# Swapping side chains on a minibinder for RsmD

The starting design was a 71-residue minibinder, modelled with its second and third helices against the Bacillota 16S rRNA (guanine(966)-N(2))-methyltransferase RsmD. Every structure and binding effect described here was computed rather than measured.

Target: MRVITGSCRGKKLKTLESLDTRPTTDMVKEAVFSIIQFDVPASSVLDLFAGSGQMGIEALSRGASHCVFVDSNPEAVAIVKDNVDSCGFNKESRVLCMDSLEYLKVAKAGLDIVFIDPPYRMGIVEKALELVESKLNDGAIVVCEHEKELELGESYGRLKLHKRYKYGKTALTVYKIPMKEVDY

Starting binder: QPPSLSLEEVLEIARAMARSGRYDREVVEALYAFLFRDQDVEENPELYREVRRILIEMFRAMRAGRYFRQQ

Predicted starting complex, target first:
């Protein structure tokens, strides 16, 4: 897996799955970032269920200000730390080894972008959406990657459905918090 | 045919907006999207880094509520 673009473009990232080089994974990441590209610069990002950290690292490479990476697997956390260090993002990153839903209960508000890509288990994506909603800034975006047979709701509090996409066996569901009109 | 910009031209536009303190979101977004062209990055990494820094600061300013609509 490689960083697609930005300040760390082309850097190869370590993964838990040594053979995960399939083009479909790169296509999903490219699709996500084409949707959110103008929301990434200067953003506060949460990579919930981080895995290798590829989503959060791509956001940092594209100009995000900060990323918190959360994963309950100590091996994933070690890989995220290695990848963050390899890309030079240590000062912009906080890497936590803990249960992702427990983290959401104590997370500070002020998030602009949240990536939710848990292991497939019933109810996890929905519960994460419910817990994260109160932590989000106006105009925040939540990107959920899940199996295509799961259809997520149209709203979760202030989060409103923005787009649904299906790619092979994967679905992306994007939510946004509406922007308040504050500048004239 | 659409005009192409050099990184030097992007830098000049970005600096002009920074000096004025007025950020047109559509222009900032267009310059940011241009920055992702692969070949411009490879030509001049130092210039790429400077343009990137300025554009990201413009997004930071707009996020902090210092953005004004163009009329």
């Amino acid at each position: 897996m490689r960083v697609i673009t930005g300040s760390c473009r082309g850097k190869k990232l370590k993964t838990l799955e040594s053979l995960d080089t399939r083009p479909t994974t790169d296509m999903v990441k490219e699709a996500v970032f084409s949707i959110i590209q103008f929301d990434v610069p200067a953003s506060s990002v949460l990579d919930l269920f981080a895995g290798s950290g590829q989503m959060g690292i791509e956001a940092l490479s594209r100009g995000a200000s900060h990323c918190v990476f959360v994963d309950s697997n100590p091996e994933a956390v070690a890989i995220v730390k290695d990848n963050v260090d390899s890309c030079g993002f240590n000062k912009e990153s906080r890497v936590l080894c803990m249960d992702s839903l427990e983290y959401l209960k104590v997370a500070k508000a002020g998030l602009d972008i949240v990536f939710i890509d848990p292991p497939y288990r019933m109810g996890i994506v929905e519960k994460a959406l419910e817990l994260v909603e109160s932590k989000l800034n106006d105009g925040a975006i939540v990107v959920c990657e899940h199996e295509k047979e799961l259809e997520l709701g149209e709203s979760y509090g202030r989060l409103k459905l923005h787009k649904r996409y299906k790619y092979g066996k994967t679905a992306l569901t994007v939510y946004k918090i509406p922007m308040k009109e504050v500048d004239y | 045919q659409p005009p192409s910009l050099s990184l030097e031209e992007v830098l000049e536009i970005a600096r002009a907006m920074a000096r004025s303190g007025r950020y047109d979101r559509e222009v900032v977004e267009a310059l940011y999207a241009f920055l992702f062209r692969d070949q411009d990055v490879e030509e001049n990494p130092e210039l790429y880094r400077e343009v990137r820094r300025i554009l990201i600061e413009m997004f930071r300013a707009m996020r902090a509520g210092r953005y004004f609509r163009q009329q």

On binder helix 2, Glu29, Tyr32 and Ala33 surrounded target Phe38, while Phe36 lay against target Thr5 and Arg62. Helix 3 contributed Arg52, Ile56, Phe59, Arg60 and Arg63. Each candidate was built from and compared with the reference, meaning the best design so far.

## Along helix 3

The predicted binding call for Y48I, F59I and R69F was a large loss. Binder Phe59 had rested on target Pro41, whereas Tyr48 and Arg69 had only grazed the target. Branched isoleucine may cover proline less well than a flat ring, but the candidate could not be placed reliably.

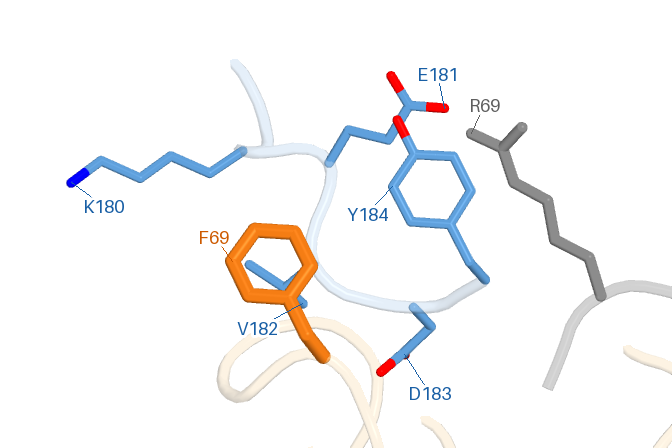
R69F near target Val182, Asp183 and Tyr184, with the variant overlaid on the earlier pose (old side chain gray, new orange, target residues blue). These views use one predicted model apiece and draw its polar contacts as dashes; the text follows the consensus of the predictions, so the two can differ.

The model suggested that R52N with F59I left affinity far lower than before, again without a dependable pose. Binder Arg52 had lain against target Ser7 and hydrogen-bonded to the backbone of Leu60 and Ser61, a reach that asparagine probably lacked.

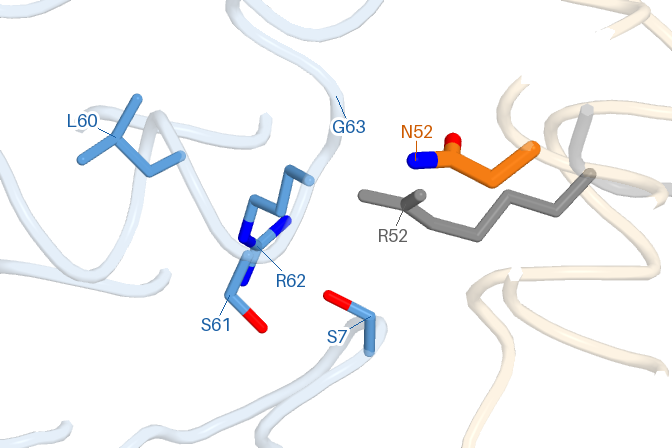
R52N beside target Ser7, Leu60 and Ser61.

The E29M, Y67R, Q70N mutant was expected to bind less avidly than the reference. Met29 stayed on target Phe38, while Arg67 formed a salt bridge with target Asp112 and Asn70 met Lys180, both from previously idle positions. These added contacts did not explain the loss.

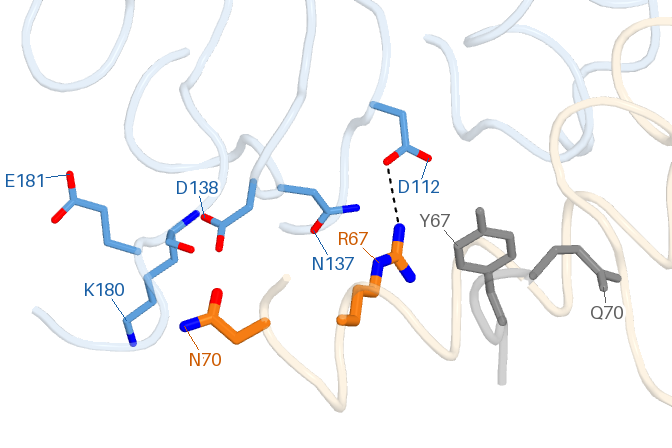
Y67R and Q70N near target Asp112 and Lys180, with the old binder overlaid on the new pose.

## Around target Pro41 and Arg62

As for F36Y, R63Y and Y67P, predicted binding was much looser, with no credible pose. Binder Arg63 had hydrogen-bonded to the backbone of target Asp39, Pro41 and Ala42 and paired with Asp112, a network tyrosine could hardly reproduce. Proline may also have disrupted helix 3, and Phe36's pocket had to take an extra hydroxyl.

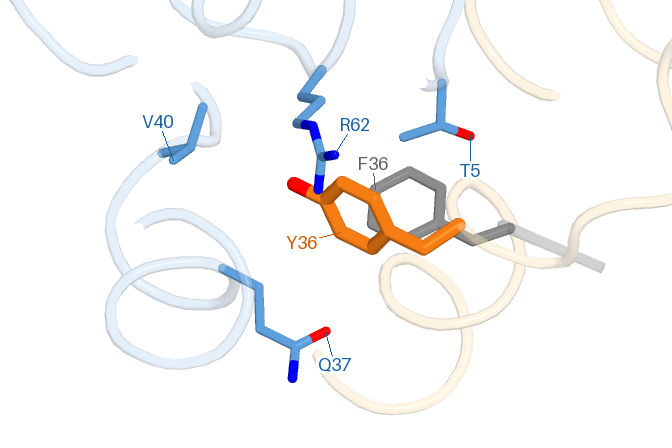
F36Y among target Thr5, Gln37 and Arg62.

With R52H and R60K, the modelled complex weakened. His52 lost the backbone hydrogen bonds and merely skimmed target Ser61 through Gly63. Lys60 gave up the bond to target Ser65 and most of the contact with Ala42. Since lysine kept the charge, arginine's shape and hydrogen bonding may have mattered.

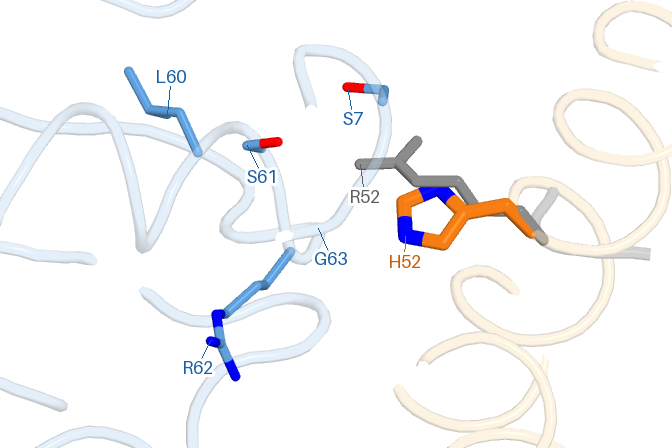
R52H beside target Leu60, Ser61 and Arg62.

For Y32L, E42A and F59E, the computed call was a large loss, and the pose was unresolved. Binder Tyr32 had covered target Phe38 and Pro41 and hydrogen-bonded to the Arg62 backbone, while Glu42 had made no lasting contact. Removing both rings from Pro41 and bringing in a charge was a plausible cause.

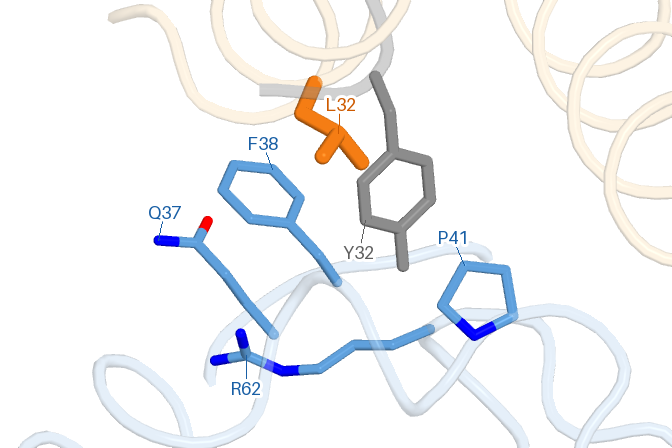
Y32L near target Phe38, Pro41 and Arg62, with the variant overlaid on the earlier pose.

## The end of helix 3 and its neighbours

The model indicated that G65R with Y67R left affinity higher than before. Neither position had held a steady contact. Now Arg65 hydrogen-bonded to the target Tyr184 backbone, and Arg67 lay against Asn137 and Met179, taking over the Asp112 salt bridge from binder Arg63. Binder Met62 and Arg66 also gained contacts with the target's C-terminal tail, suggesting that a broader footprint helped. Both swaps entered the reference.

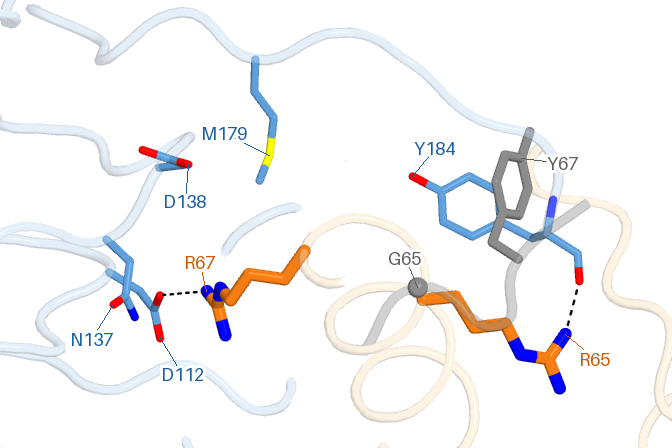
Y67R and G65R near target Asp112, Met179 and Tyr184, with the old binder overlaid on the new pose.

The I56V, M62L mutant was predicted to bind far less avidly. The smaller Val56 kept target Ala42 but lost Gly63, and Leu62 let go of Tyr184. Binder Phe36 and Arg37 also lost backbone hydrogen bonds, so these conservative swaps may have shifted the whole fit.

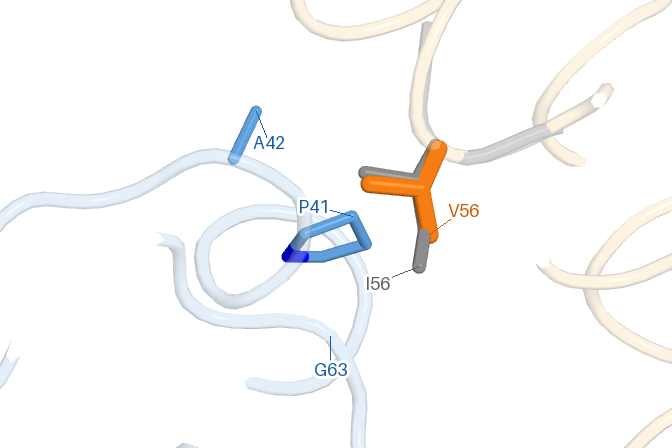
I56V beside target Pro41, Ala42 and Gly63.

Regarding Y23Q, E29D and R69E, modelled binding was much looser. Gln23 lost a faint contact with target Tyr184, while Asp29 stayed on Phe38. Glu69 dropped the hydrogen bond to the Asp183 backbone and hardly reached Val182, perhaps repelled by the acidic tail.

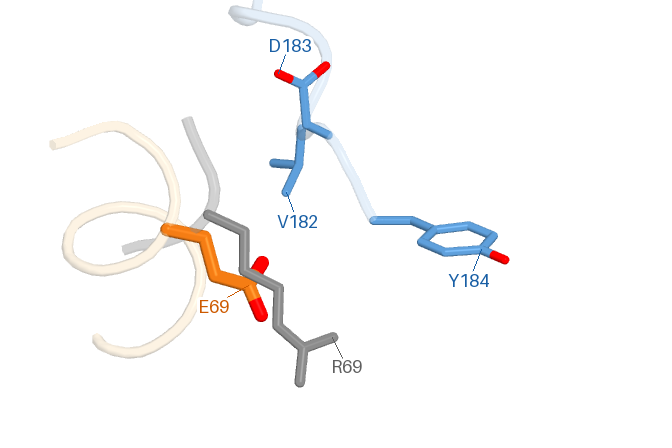
R69E beside target Val182, Asp183 and Tyr184.

Following F36Y and Q70S, the predicted complex weakened. Tyr36 kept the old contacts and added target Arg62. The short Ser70, however, lost glutamine's contact with target Met179 and its hydrogen bond to the Lys180 backbone. Binder Arg65 and Arg69 lost their tail hydrogen bonds too, pointing to a loosened helix end.

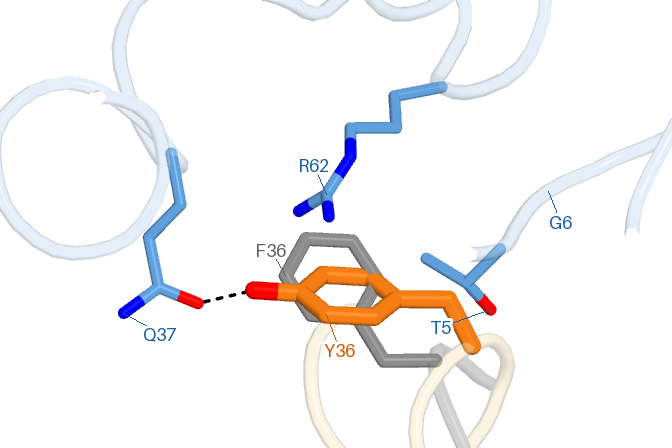
F36Y among target Thr5, Gly6, Gln37 and Arg62.

The computed verdict on F59Y, R65K and R67Q was a large loss. Tyr59 held target Pro41 but left Phe38, and Lys65 no longer engaged Tyr184. Neutral Gln67 only brushed Asn137, and binder Arg63 reclaimed Asp112. Much of what the added arginines had brought was gone.

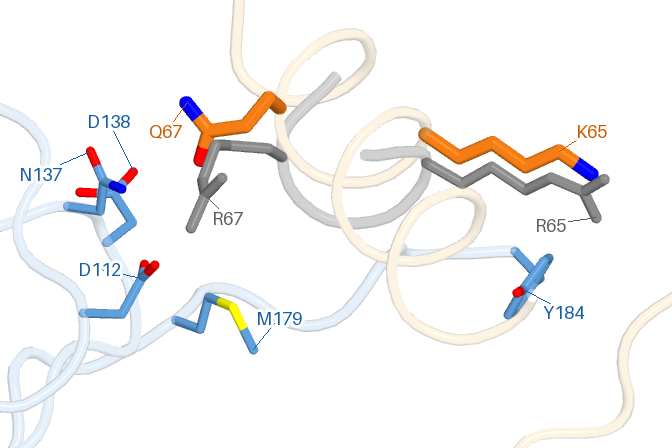
R67Q and R65K near target Asp112, Asn137 and Tyr184.

The model put affinity after R52L, R65Y and R66M far lower than before and found no convincing pose. Both Arg52 and Arg65 had hydrogen-bonded to target backbone, and binder Arg66 had lain along the tail, pairing with Glu181. Uncharged replacements probably suited these polar partners poorly.

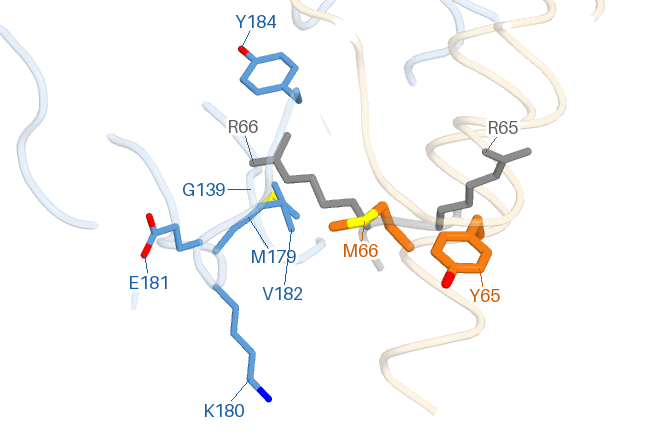
R66M and R65Y near target Glu181, Val182 and Tyr184.

## Facing target Phe38 and the N-terminal loop

The E29M, F36M, R69A mutant was expected to bind more avidly than the reference. Met29 offered target Phe38 a nonpolar partner in place of an acid. Flexible Met36 kept Thr5 and traded Gln37 for Gly6 and Arg62, and binder Tyr48 also settled onto Gly6. Ala69 still met Val182, though the bond to Asp183 was lost, as was Arg65's to Tyr184. Better nonpolar fit may have outweighed those losses, but no swap was isolated. All three were carried forward.

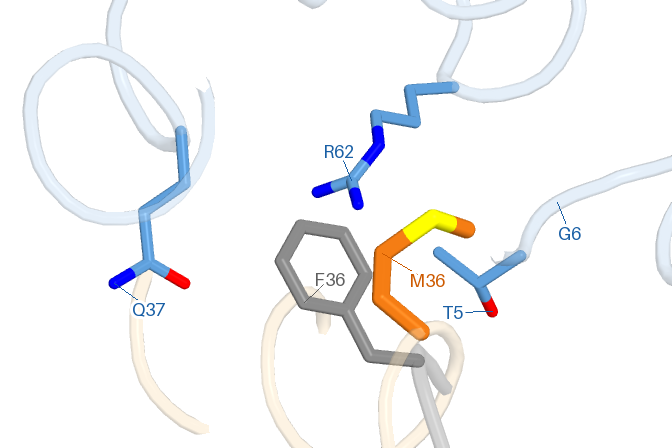
F36M among target Thr5, Gly6, Gln37 and Arg62.

As for V41Q, N44Y and E46D, predicted binding was about the same, so the reference stayed. Gln41 turned a glancing contact into a hydrogen bond to the target Gly6 backbone, but binder Tyr48 left Gly6 and Gln39 lost its bond to Arg9, perhaps cancelling the benefit. Positions 44 and 46 remained disengaged.

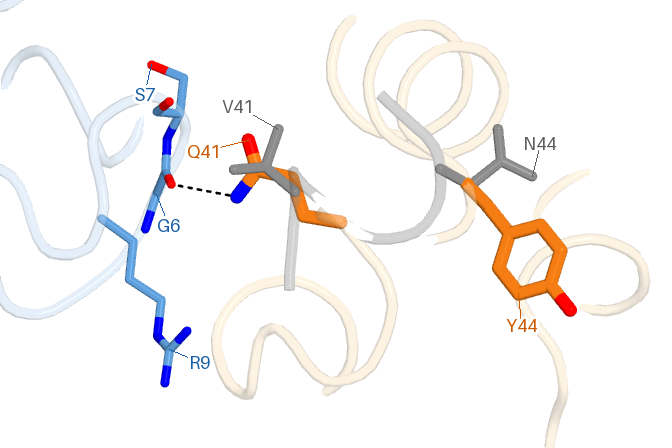
V41Q and N44Y near target Gly6, Ser7 and Arg9.

With I56V and F59E, the modelled complex weakened sharply and had no trustworthy pose. Binder Ile56 and Phe59 had covered target Ala42, Gly63 and Pro41, a patch probably ill served by a smaller side chain next to an acid.

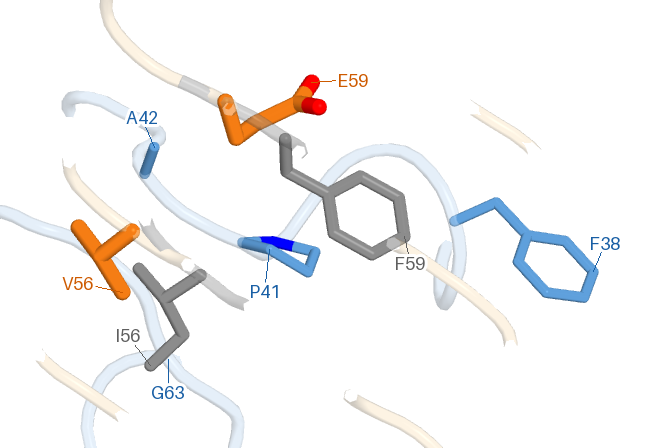
I56V and F59E near target Pro41, Ala42 and Gly63.

## The final interface

The best design carried E29M, F36M, G65R, Y67R and R69A. It was predicted to bind far better than the start, and its interface was modelled with confidence.

Final binder: QPPSLSLEEVLEIARAMARSGRYDREVVMALYAFLMRDQDVEENPELYREVRRILIEMFRAMRARRRFAQQ

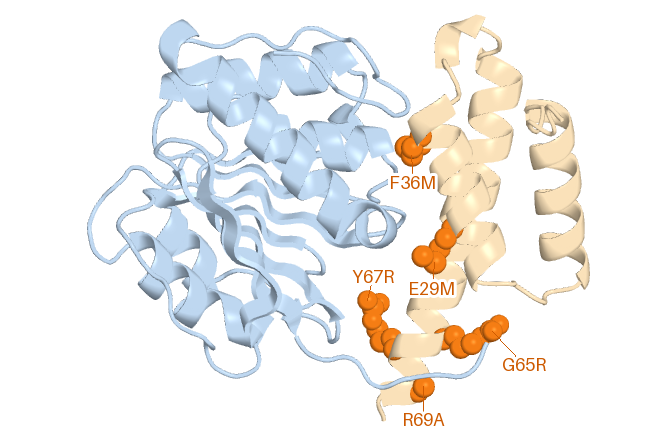
The final complex, with the target pale blue, the binder pale orange and side chains that differ from the start as orange spheres.

Swaps always came in groups, so these preferences were inferences. The predictions favored nonpolar cover over target Phe38, Pro41 and Ala42, supplied by binder Tyr32, Ala33, Ile56 and Phe59. Methionine at 36 fitted against target Thr5 and Gly6. Methionine at 29 was less certain, having appeared in both a gain and a loss.

They also favored long hydrogen-bond donors: binder Arg52 for the target Leu60 and Ser61 backbone, Arg60 for Ser65, Arg63 for the backbone around Pro41, and Gln70 for that of Lys180. Binder Arg67 joined Arg63 at target Asp112, and Arg66 lay along the tail. Arg65 was retained despite losing its contact, and alanine sufficed at 69.

The changes to avoid, judging by the predictions, were replacing Phe59 or Arg52, shortening Ile56 or Gln70, stripping the other interface arginines from helix 3, and placing an acid against target Pro41 or the acidic tail.